Side-chain requirements of an antibody Fv directed at the RecR Toprim domain

The target is the Toprim domain of RecR, a recombination protein from Pelodictyon phaeoclathratiforme. Its binding site combines a short stretch of helix and loop, rich in proline, glycine and aspartate, with a neighboring helical face that offers leucine, isoleucine and tyrosine side chains.

Target sequence: SVICVVESPVDMLAFEKTGHYKGLYHVLHGVISPLDGIGPDDIKVRELLLRFTMPQSPAVREVVLALNPTIEGETTALYLSKLLKPLGIHVTKIARGIP

The binder is an antibody Fv of 237 residues, with the starting sequence: VH: QVQLQQSGPRLVRPSQTLSLTCAISGDSITSGNPEISWIRQSPSRGLEWLGRTFVYSVPINDYAVSVKSRITVNPDTSRNQFTLQLNSVTPEDTALYYCARTTTIKSGGGRRYEYYWGQGTLVTVSS VL: QSALTQPASVSGSPGQSITISCTGTSSDVGKKNRVNWYQQHPDKAPKVLLYEVSKRPSGVSSRFSGSKSGNTASLTISGLQAEDQADYHCSSYTDVLDLVFGGGTKLTVL

Co-folded model of the target and the binder:
Amino acid sequence: SVICVVESPVDMLAFEKTGHYKGLYHVLHGVISPLDGIGPDDIKVRELLLRFTMPQSPAVREVVLALNPTIEGETTALYLSKLLKPLGIHVTKIARGIP
Amino acid sequence: QVQLQQSGPRLVRPSQTLSLTCAISGDSITSGNPEISWIRQSPSRGLEWLGRTFVYSVPINDYAVSVKSRITVNPDTSRNQFTLQLNSVTPEDTALYYCARTTTIKSGGGRRYEYYWGQGTLVTVSS
Amino acid sequence: QSALTQPASVSGSPGQSITISCTGTSSDVGKKNRVNWYQQHPDKAPKVLLYEVSKRPSGVSSRFSGSKSGNTASLTISGLQAEDQADYHCSSYTDVLDLVFGGGTKLTVL
Repeated sequence: SVICVVESPVDMLAFEKTGHYKGLYHVLHGVISPLDGIGPDDIKVRELLLRFTMPQSPAVREVVLALNPTIEGETTALYLSKLLKPLGIHVTKIARGIP
Repeated sequence: QVQLQQSGPRLVRPSQTLSLTCAISGDSITSGNPEISWIRQSPSRGLEWLGRTFVYSVPINDYAVSVKSRITVNPDTSRNQFTLQLNSVTPEDTALYYCARTTTIKSGGGRRYEYYWGQGTLVTVSS
Repeated sequence: QSALTQPASVSGSPGQSITISCTGTSSDVGKKNRVNWYQQHPDKAPKVLLYEVSKRPSGVSSRFSGSKSGNTASLTISGLQAEDQADYHCSSYTDVLDLVFGGGTKLTVL
């Protein structure tokens, strides 16, 4: 199965309204922002990682990153790609419509 | 108290790799969402940022466009240090090289940054 | 050619206030509140005086203050002292997080 990663609940609702995606979501509740001192431990990255390492659920082998096209969103996407790919997870980025 | 101590060669021949080390004492390299970086200074060009690493569980590197194809910055958490490698050097790479570390301290409702610079290493690139 | 423009030199007498400018563009100084100022004495590493335009790290005198208007940041040194004689640099982050510096300003205390 597939998990779509978004920054906020508002972004999840916007993505859901497109009607093109029926899979699972993970809401980070923020983005990595190094200049603001916001690192991975300040957002829900650990919780995302647990979804792939817990033995009980159907295997999730694909993540779609639907983050905003900002420098912070791109930094977060890069971090998540480097974190998840060594775990054998297929990571793709999807173009999001600008609200 | 936190200190950055630099080491490395002072003379490098053209086409070789410049390698510099920056050791941190008084704190862990991983504390406070740290940014580690290298800056160089020459009389003709002044201060020039070369690159940085945000030392998270998975490090994130950013490099200046002018050196991006030749530079690597690597943290070494076990030795509490980080290194600069600059490949294929030319005399234009002659400069005083500084390592630097920025950490974020969150207290109350705000955040504060602490800045540390190494003493500098003058590197000459010549035949 | 440095990305940010600073005057090459500035002078003042003890007790005076002086201001050093740092002019960039709408994609660096004008866009981000991430302008830093550095003091550099001869043969010494730069020392951060101000970050985020106007904030002082621990141990930096309140005689150093900073501001920004449009694409120009300013460092003001009040109550000028002999030991303030040094080079002063500014930096800013760009909209792609590159760090860019000014050319530096030599302050002479007369």

Residues are numbered sequentially along each chain, not by an antibody numbering scheme. All structures and outcomes described here are computed predictions, and none has been measured in the laboratory.

In the starting design, heavy-chain Phe54, Tyr56, Val58 and Ile60, all in CDR-H2, together span both parts of the site. Heavy-chain Asn33 hydrogen-bonds to the backbone of target Gly37, while light-chain Arg34, Tyr93 and Leu97 gather around target Leu35. Each trial modifies the working design, meaning the best variant up to that point, and is compared with it.

The first trial, heavy-chain S57M, leaves predicted affinity essentially unchanged. Ser57 in CDR-H2 only grazes target Tyr79, and methionine adds an equally faint touch on target Leu83. The position appears too peripheral for the longer side chain to bury useful surface, and serine stays.

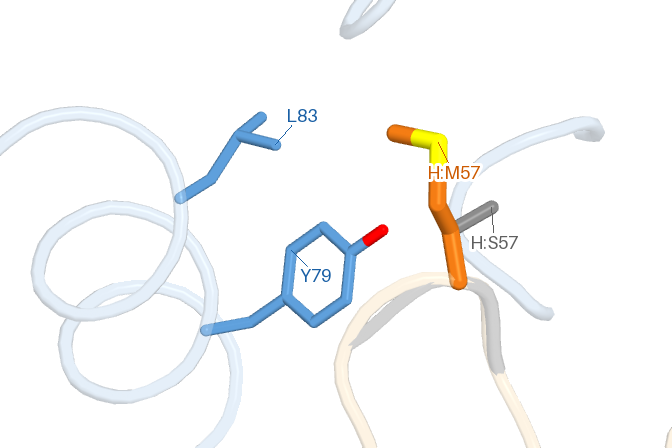
Heavy-chain S57M near target Tyr79 and Leu83, with the old side chain in gray, the new one in orange and target residues in blue. The close-ups each come from a single predicted structure, whose polar contacts are dashed; the text follows the consensus of the predictions, so the two can differ.

Heavy-chain Y56N decreases predicted affinity. The tyrosine lies against target Ile32, Gly39, Pro40 and Tyr79, linking the two parts of the site. Asparagine meets only target Pro40 and Asp41, and the Fv adopts a different pose. A short polar amide probably cannot replace the broad packing surface of the ring.

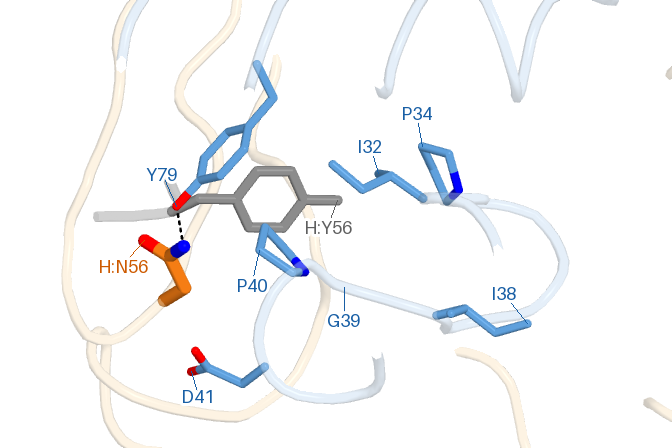
Heavy-chain Y56N with target residues including Ile32, Pro40, Asp41 and Tyr79.

With heavy-chain Y113F, predicted affinity increases. Tyr113 in CDR-H3 makes only glancing contact with target Leu35, Asp36 and Gly37, whereas phenylalanine rests against the last two. Removing the hydroxyl may let the ring settle closer without the cost of burying a polar group. Phe113 enters the working design.

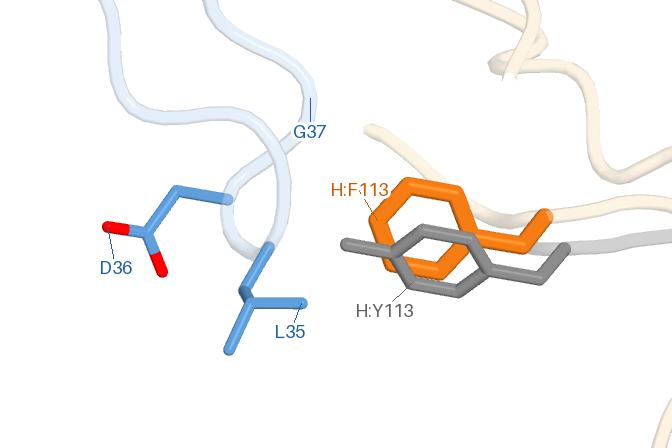
Heavy-chain Y113F beside target Leu35, Asp36 and Gly37.

Heavy-chain I60F is computed to be strongly unfavorable. Isoleucine sits against target Leu78 and Tyr79 on the helical face, and with phenylalanine the Fv can no longer be placed reliably. There are thus no new contacts to interpret, although a rigid ring may be too bulky for this space.

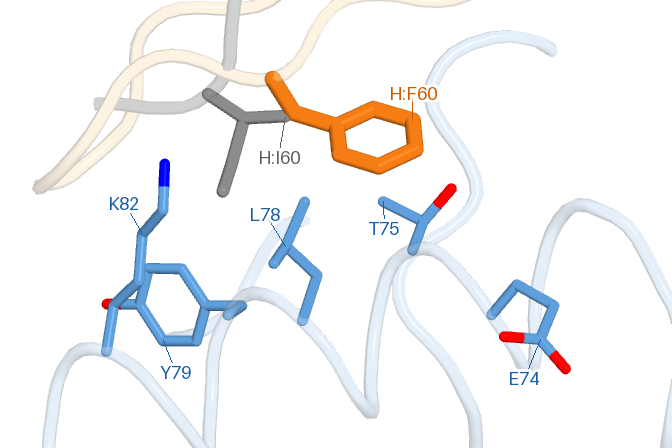
Heavy-chain I60F with target Glu74, Thr75, Leu78, Tyr79 and Lys82.

Predicted affinity decreases with heavy-chain Y56A. Of the tyrosine's partners on the target, alanine keeps Pro40 but loses Ile32, Gly39 and Tyr79, and the pose shifts. A small nonpolar residue falls short just as asparagine does, which suggests that the missing ring matters more than polarity alone.

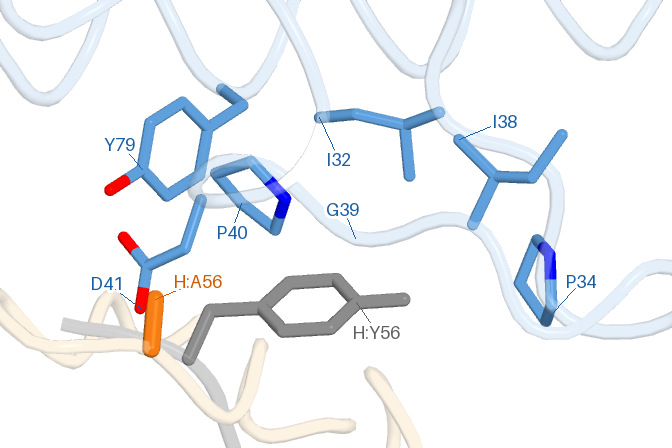
Heavy-chain Y56A with target residues including Ile32, Gly39, Pro40 and Tyr79.

The next trial combines heavy-chain Y56I + R111N + light-chain E52F, and predicted affinity decreases sharply. Heavy-chain Ile56 retains target Pro40 and Tyr79 but not Ile32 or Gly39. In CDR-H3, Asn111 preserves the arginine's hydrogen bond to the backbone of target Asp36 while giving up its packing against target Ile38. Light-chain Phe52, in CDR-L2, brushes target Leu35 as the glutamate does, and also skims Asp36.

The effects spread further. Heavy-chain Phe54 picks up target Ile32, Ile38 and Gly39, but heavy-chain Asn33 loses a hydrogen bond to target Asp42, and heavy-chain Val58 and Ile60 part from target Leu83 and Leu78, respectively. Removing Tyr56 plausibly contributes, though the three substitutions cannot be separated.

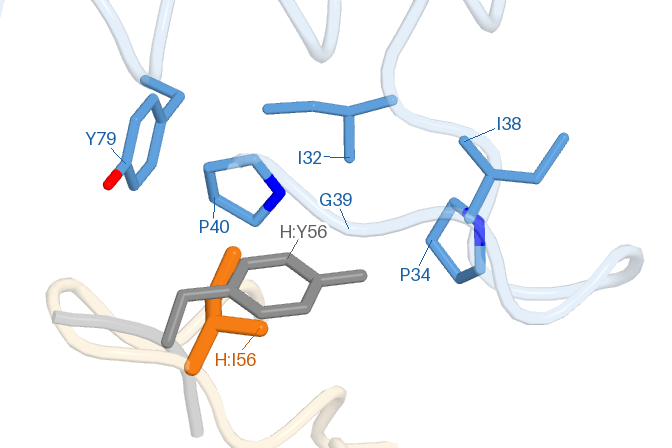
Heavy-chain Y56I with target residues including Ile32, Ile38, Pro40 and Tyr79.

Heavy-chain I60Y produces a large decrease in predicted affinity. The isoleucine's packing against target Leu78 and Tyr79 gives way to a complex with no dependable arrangement. The agreement with phenylalanine supports the inference that aromatic bulk fits poorly against this part of the helix.

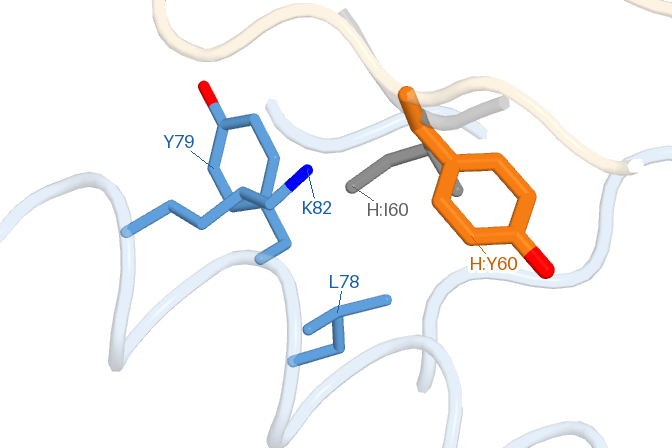
Heavy-chain I60Y, overlaid on the working design's pose, with target Leu78, Tyr79 and Lys82.

Heavy-chain F54P + Y56I + K106N is computed to be highly unfavorable. In the working design, Phe54 covers target Pro34, Tyr56 bridges the site, and Lys106 of CDR-H3 forms a salt bridge with target Asp42. The variant has no well-defined binding mode. It loses two aromatic rings and a positive charge, and proline may also distort CDR-H2, so no single cause can be assigned.

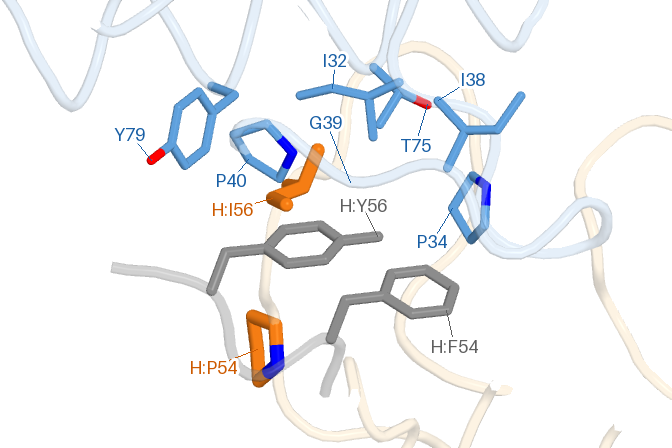
Heavy-chain F54P + Y56I, overlaid on the working design's pose, with target residues including Pro34, Pro40 and Tyr79.

For light-chain R34D, predicted affinity decreases steeply. Arg34 in CDR-L1 lies along target Leu35 and forms a salt bridge with target Asp36, but with aspartate the placement of the Fv becomes uncertain. The likely explanation is that a short acidic side chain both forfeits the packing and turns attraction into repulsion.

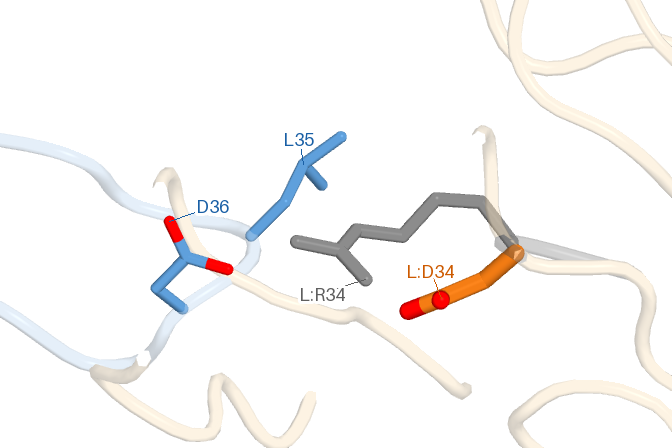
Light-chain R34D, overlaid on the working design's pose, with target Leu35 and Asp36.

Heavy-chain V58F is computed to be markedly unfavorable. Valine nestles among target Tyr79, Lys82 and Leu83. Phenylalanine keeps Tyr79 and Leu83 but loses Lys82, and nearby heavy-chain Ile60 loses target Leu78. The larger residue seems to hold CDR-H2 away from the helix instead of filling a gap.

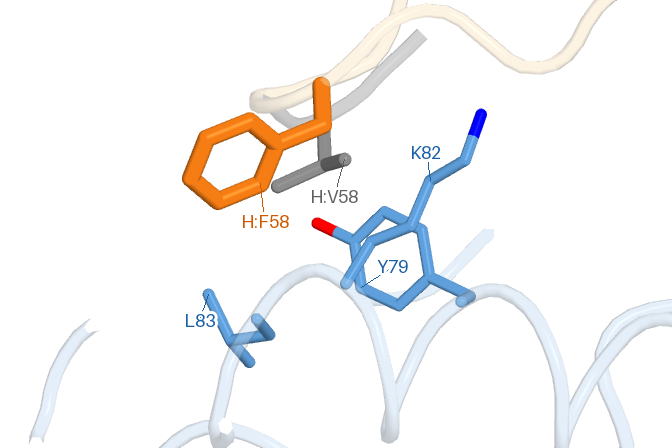
Heavy-chain V58F with target Tyr79, Lys82 and Leu83.

Heavy-chain Y56T greatly decreases predicted affinity. Whereas tyrosine reaches target Ile32, Gly39, Pro40 and Tyr79, the threonine variant yields no trustworthy pose. This again fits a need for a broad side chain, although the contacts do not explain why threonine fares worse than alanine or asparagine.

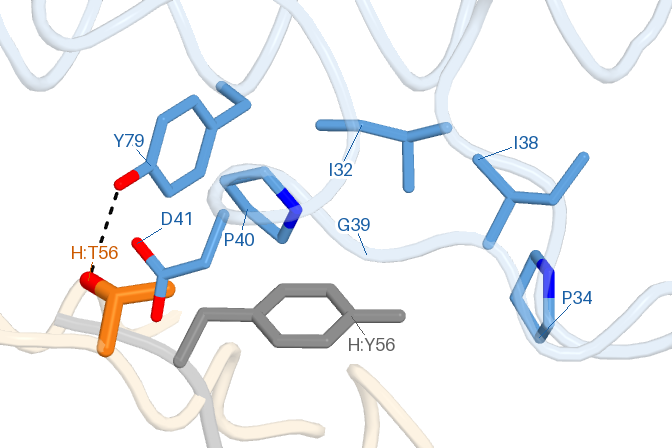
Heavy-chain Y56T with target residues including Ile32, Gly39, Pro40 and Tyr79.

Heavy-chain I60L + light-chain K31Y + D95I increases predicted affinity. Heavy-chain Leu60 meets target Leu78 and Tyr79 just as isoleucine does. Light-chain position 31, in CDR-L1, has no persistent target contact with either residue, and position 95, in CDR-L3, only skims target Ile71 before and after. These contacts do not account for the gain, which belongs to the set as a whole. All three substitutions are carried forward.

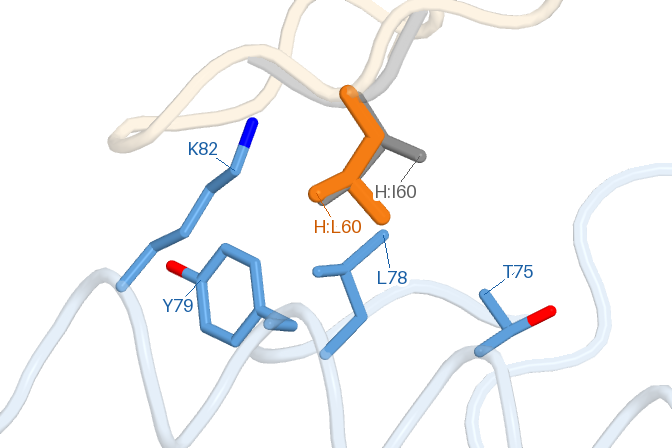
Heavy-chain I60L with target Thr75, Leu78, Tyr79 and Lys82.

With heavy-chain F54V + Y56N + L60G, predicted affinity decreases severely. Beforehand, Phe54 covers target Pro34, Tyr56 spans target Ile32, Gly39, Pro40 and Tyr79, and Leu60 meets target Leu78 and Tyr79. Afterwards no reliable complex emerges. Shrinking all three probably strips CDR-H2 of much of its packing surface, but their individual shares are unknown.

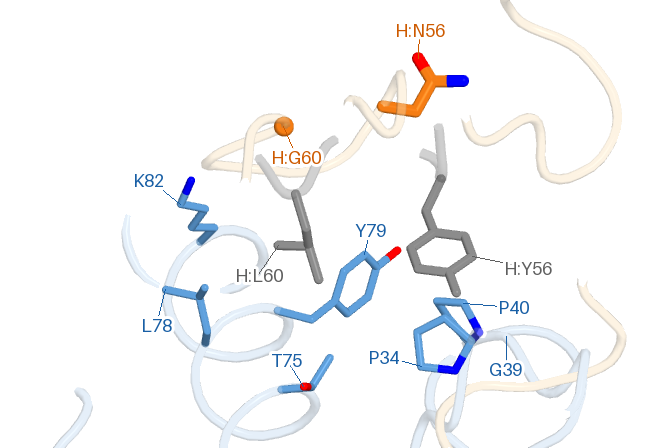
Heavy-chain Y56N + L60G, overlaid on the working design's pose, with target residues including Pro34, Pro40, Leu78 and Tyr79.

Light-chain L97N is computed to be favorable. At this CDR-L3 position, asparagine keeps the leucine's contacts with target Leu35 and Ile71. Elsewhere, heavy-chain Asn33 regains the hydrogen bond to the backbone of target Gly37 seen in the starting design, while heavy-chain Tyr56 and Leu60 lose target Ile32 and Leu78, respectively. The benefit may therefore be indirect, with a slightly smaller residue allowing the Fv to reseat. Asn97 joins the working design.

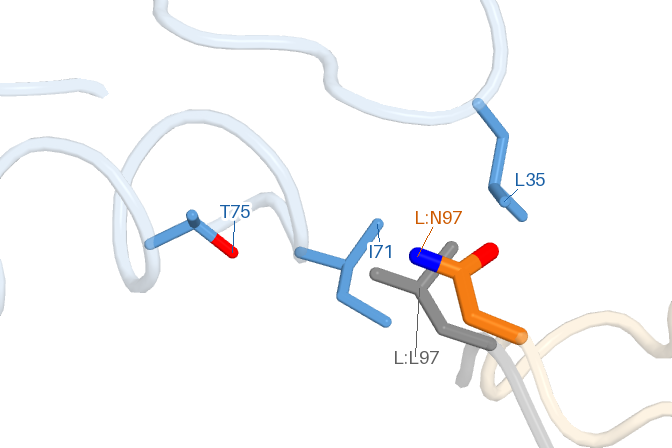
Light-chain L97N with target Leu35, Ile71 and Thr75.

Heavy-chain Y56W decreases predicted affinity. Tryptophan keeps the tyrosine's current partners, target Pro34, Gly39, Pro40 and Tyr79, and adds Ile32. Heavy-chain Leu60 also gains target Leu78 and Lys82, but heavy-chain Asn33 loses its hydrogen bond to target Asp42. The larger ring may disturb the polar fit enough to outweigh the extra packing.

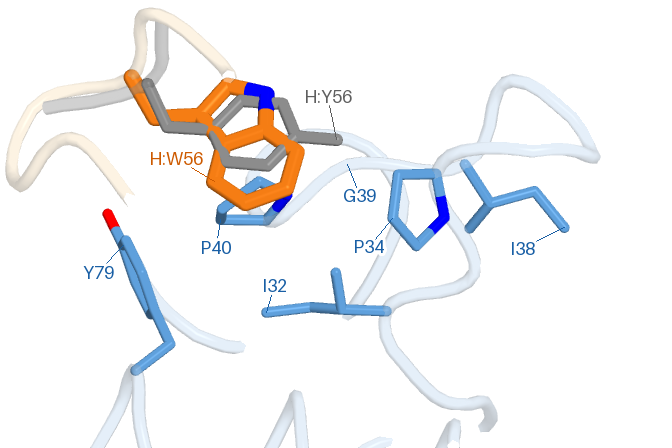
Heavy-chain Y56W with target residues including Ile32, Pro34, Pro40 and Tyr79.

Heavy-chain F54Y is computed to be roughly neutral. Phenylalanine contacts target Pro34 and Leu35, while tyrosine keeps only Pro34, and heavy-chain Leu60 recovers target Leu78. These small changes may offset each other, and phenylalanine is retained.

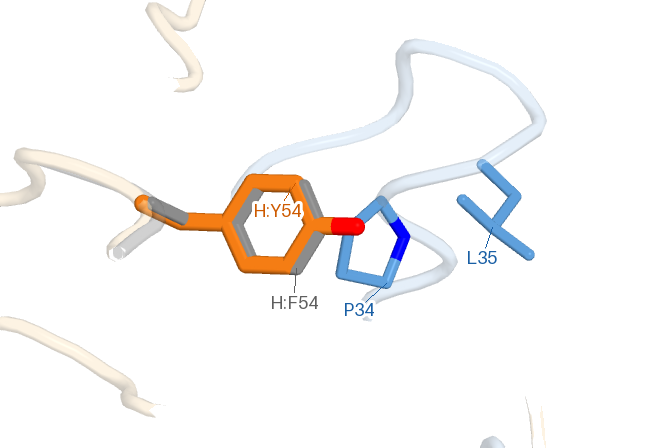
Heavy-chain F54Y with target Pro34 and Leu35.

The best design overall carries heavy-chain I60L + Y113F and light-chain K31Y + D95I + L97N. Its predicted affinity is far higher than that of the starting design, and its interface is modelled with confidence.

Final sequence: VH: QVQLQQSGPRLVRPSQTLSLTCAISGDSITSGNPEISWIRQSPSRGLEWLGRTFVYSVPLNDYAVSVKSRITVNPDTSRNQFTLQLNSVTPEDTALYYCARTTTIKSGGGRRFEYYWGQGTLVTVSS VL: QSALTQPASVSGSPGQSITISCTGTSSDVGYKNRVNWYQQHPDKAPKVLLYEVSKRPSGVSSRFSGSKSGNTASLTISGLQAEDQADYHCSSYTIVNDLVFGGGTKLTVL

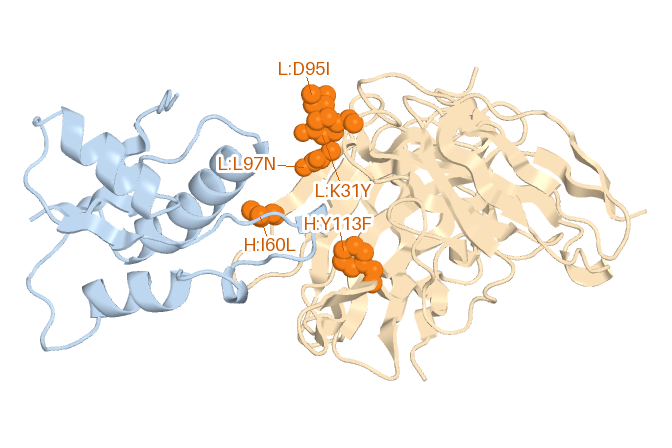
The final complex, with the target in pale blue, the binder in pale orange and side chains that differ from the start as orange spheres.

Against this target, the predictions favor a closely sized nonpolar surface in CDR-H2. That means phenylalanine or tyrosine at heavy-chain position 54 over target Pro34, tyrosine at heavy-chain position 56 linking target Pro40 and Tyr79, and aliphatic residues at heavy-chain positions 58 and 60 against the helical face. Phenylalanine is preferred to tyrosine at heavy-chain position 113, and asparagine to leucine at light-chain position 97, which joins light-chain Tyr93 around target Leu35.

Around this core, light-chain Arg34, light-chain Lys32 and heavy-chain Lys106 pair with target Asp36, Glu72 and Asp42, respectively, and heavy-chain Asn33 supplies hydrogen bonds, although of these only Arg34 is varied alone. The predictions disfavor aspartate at light-chain position 34, aromatic bulk at heavy-chain positions 58 and 60, and either a smaller side chain or tryptophan in place of heavy-chain Tyr56.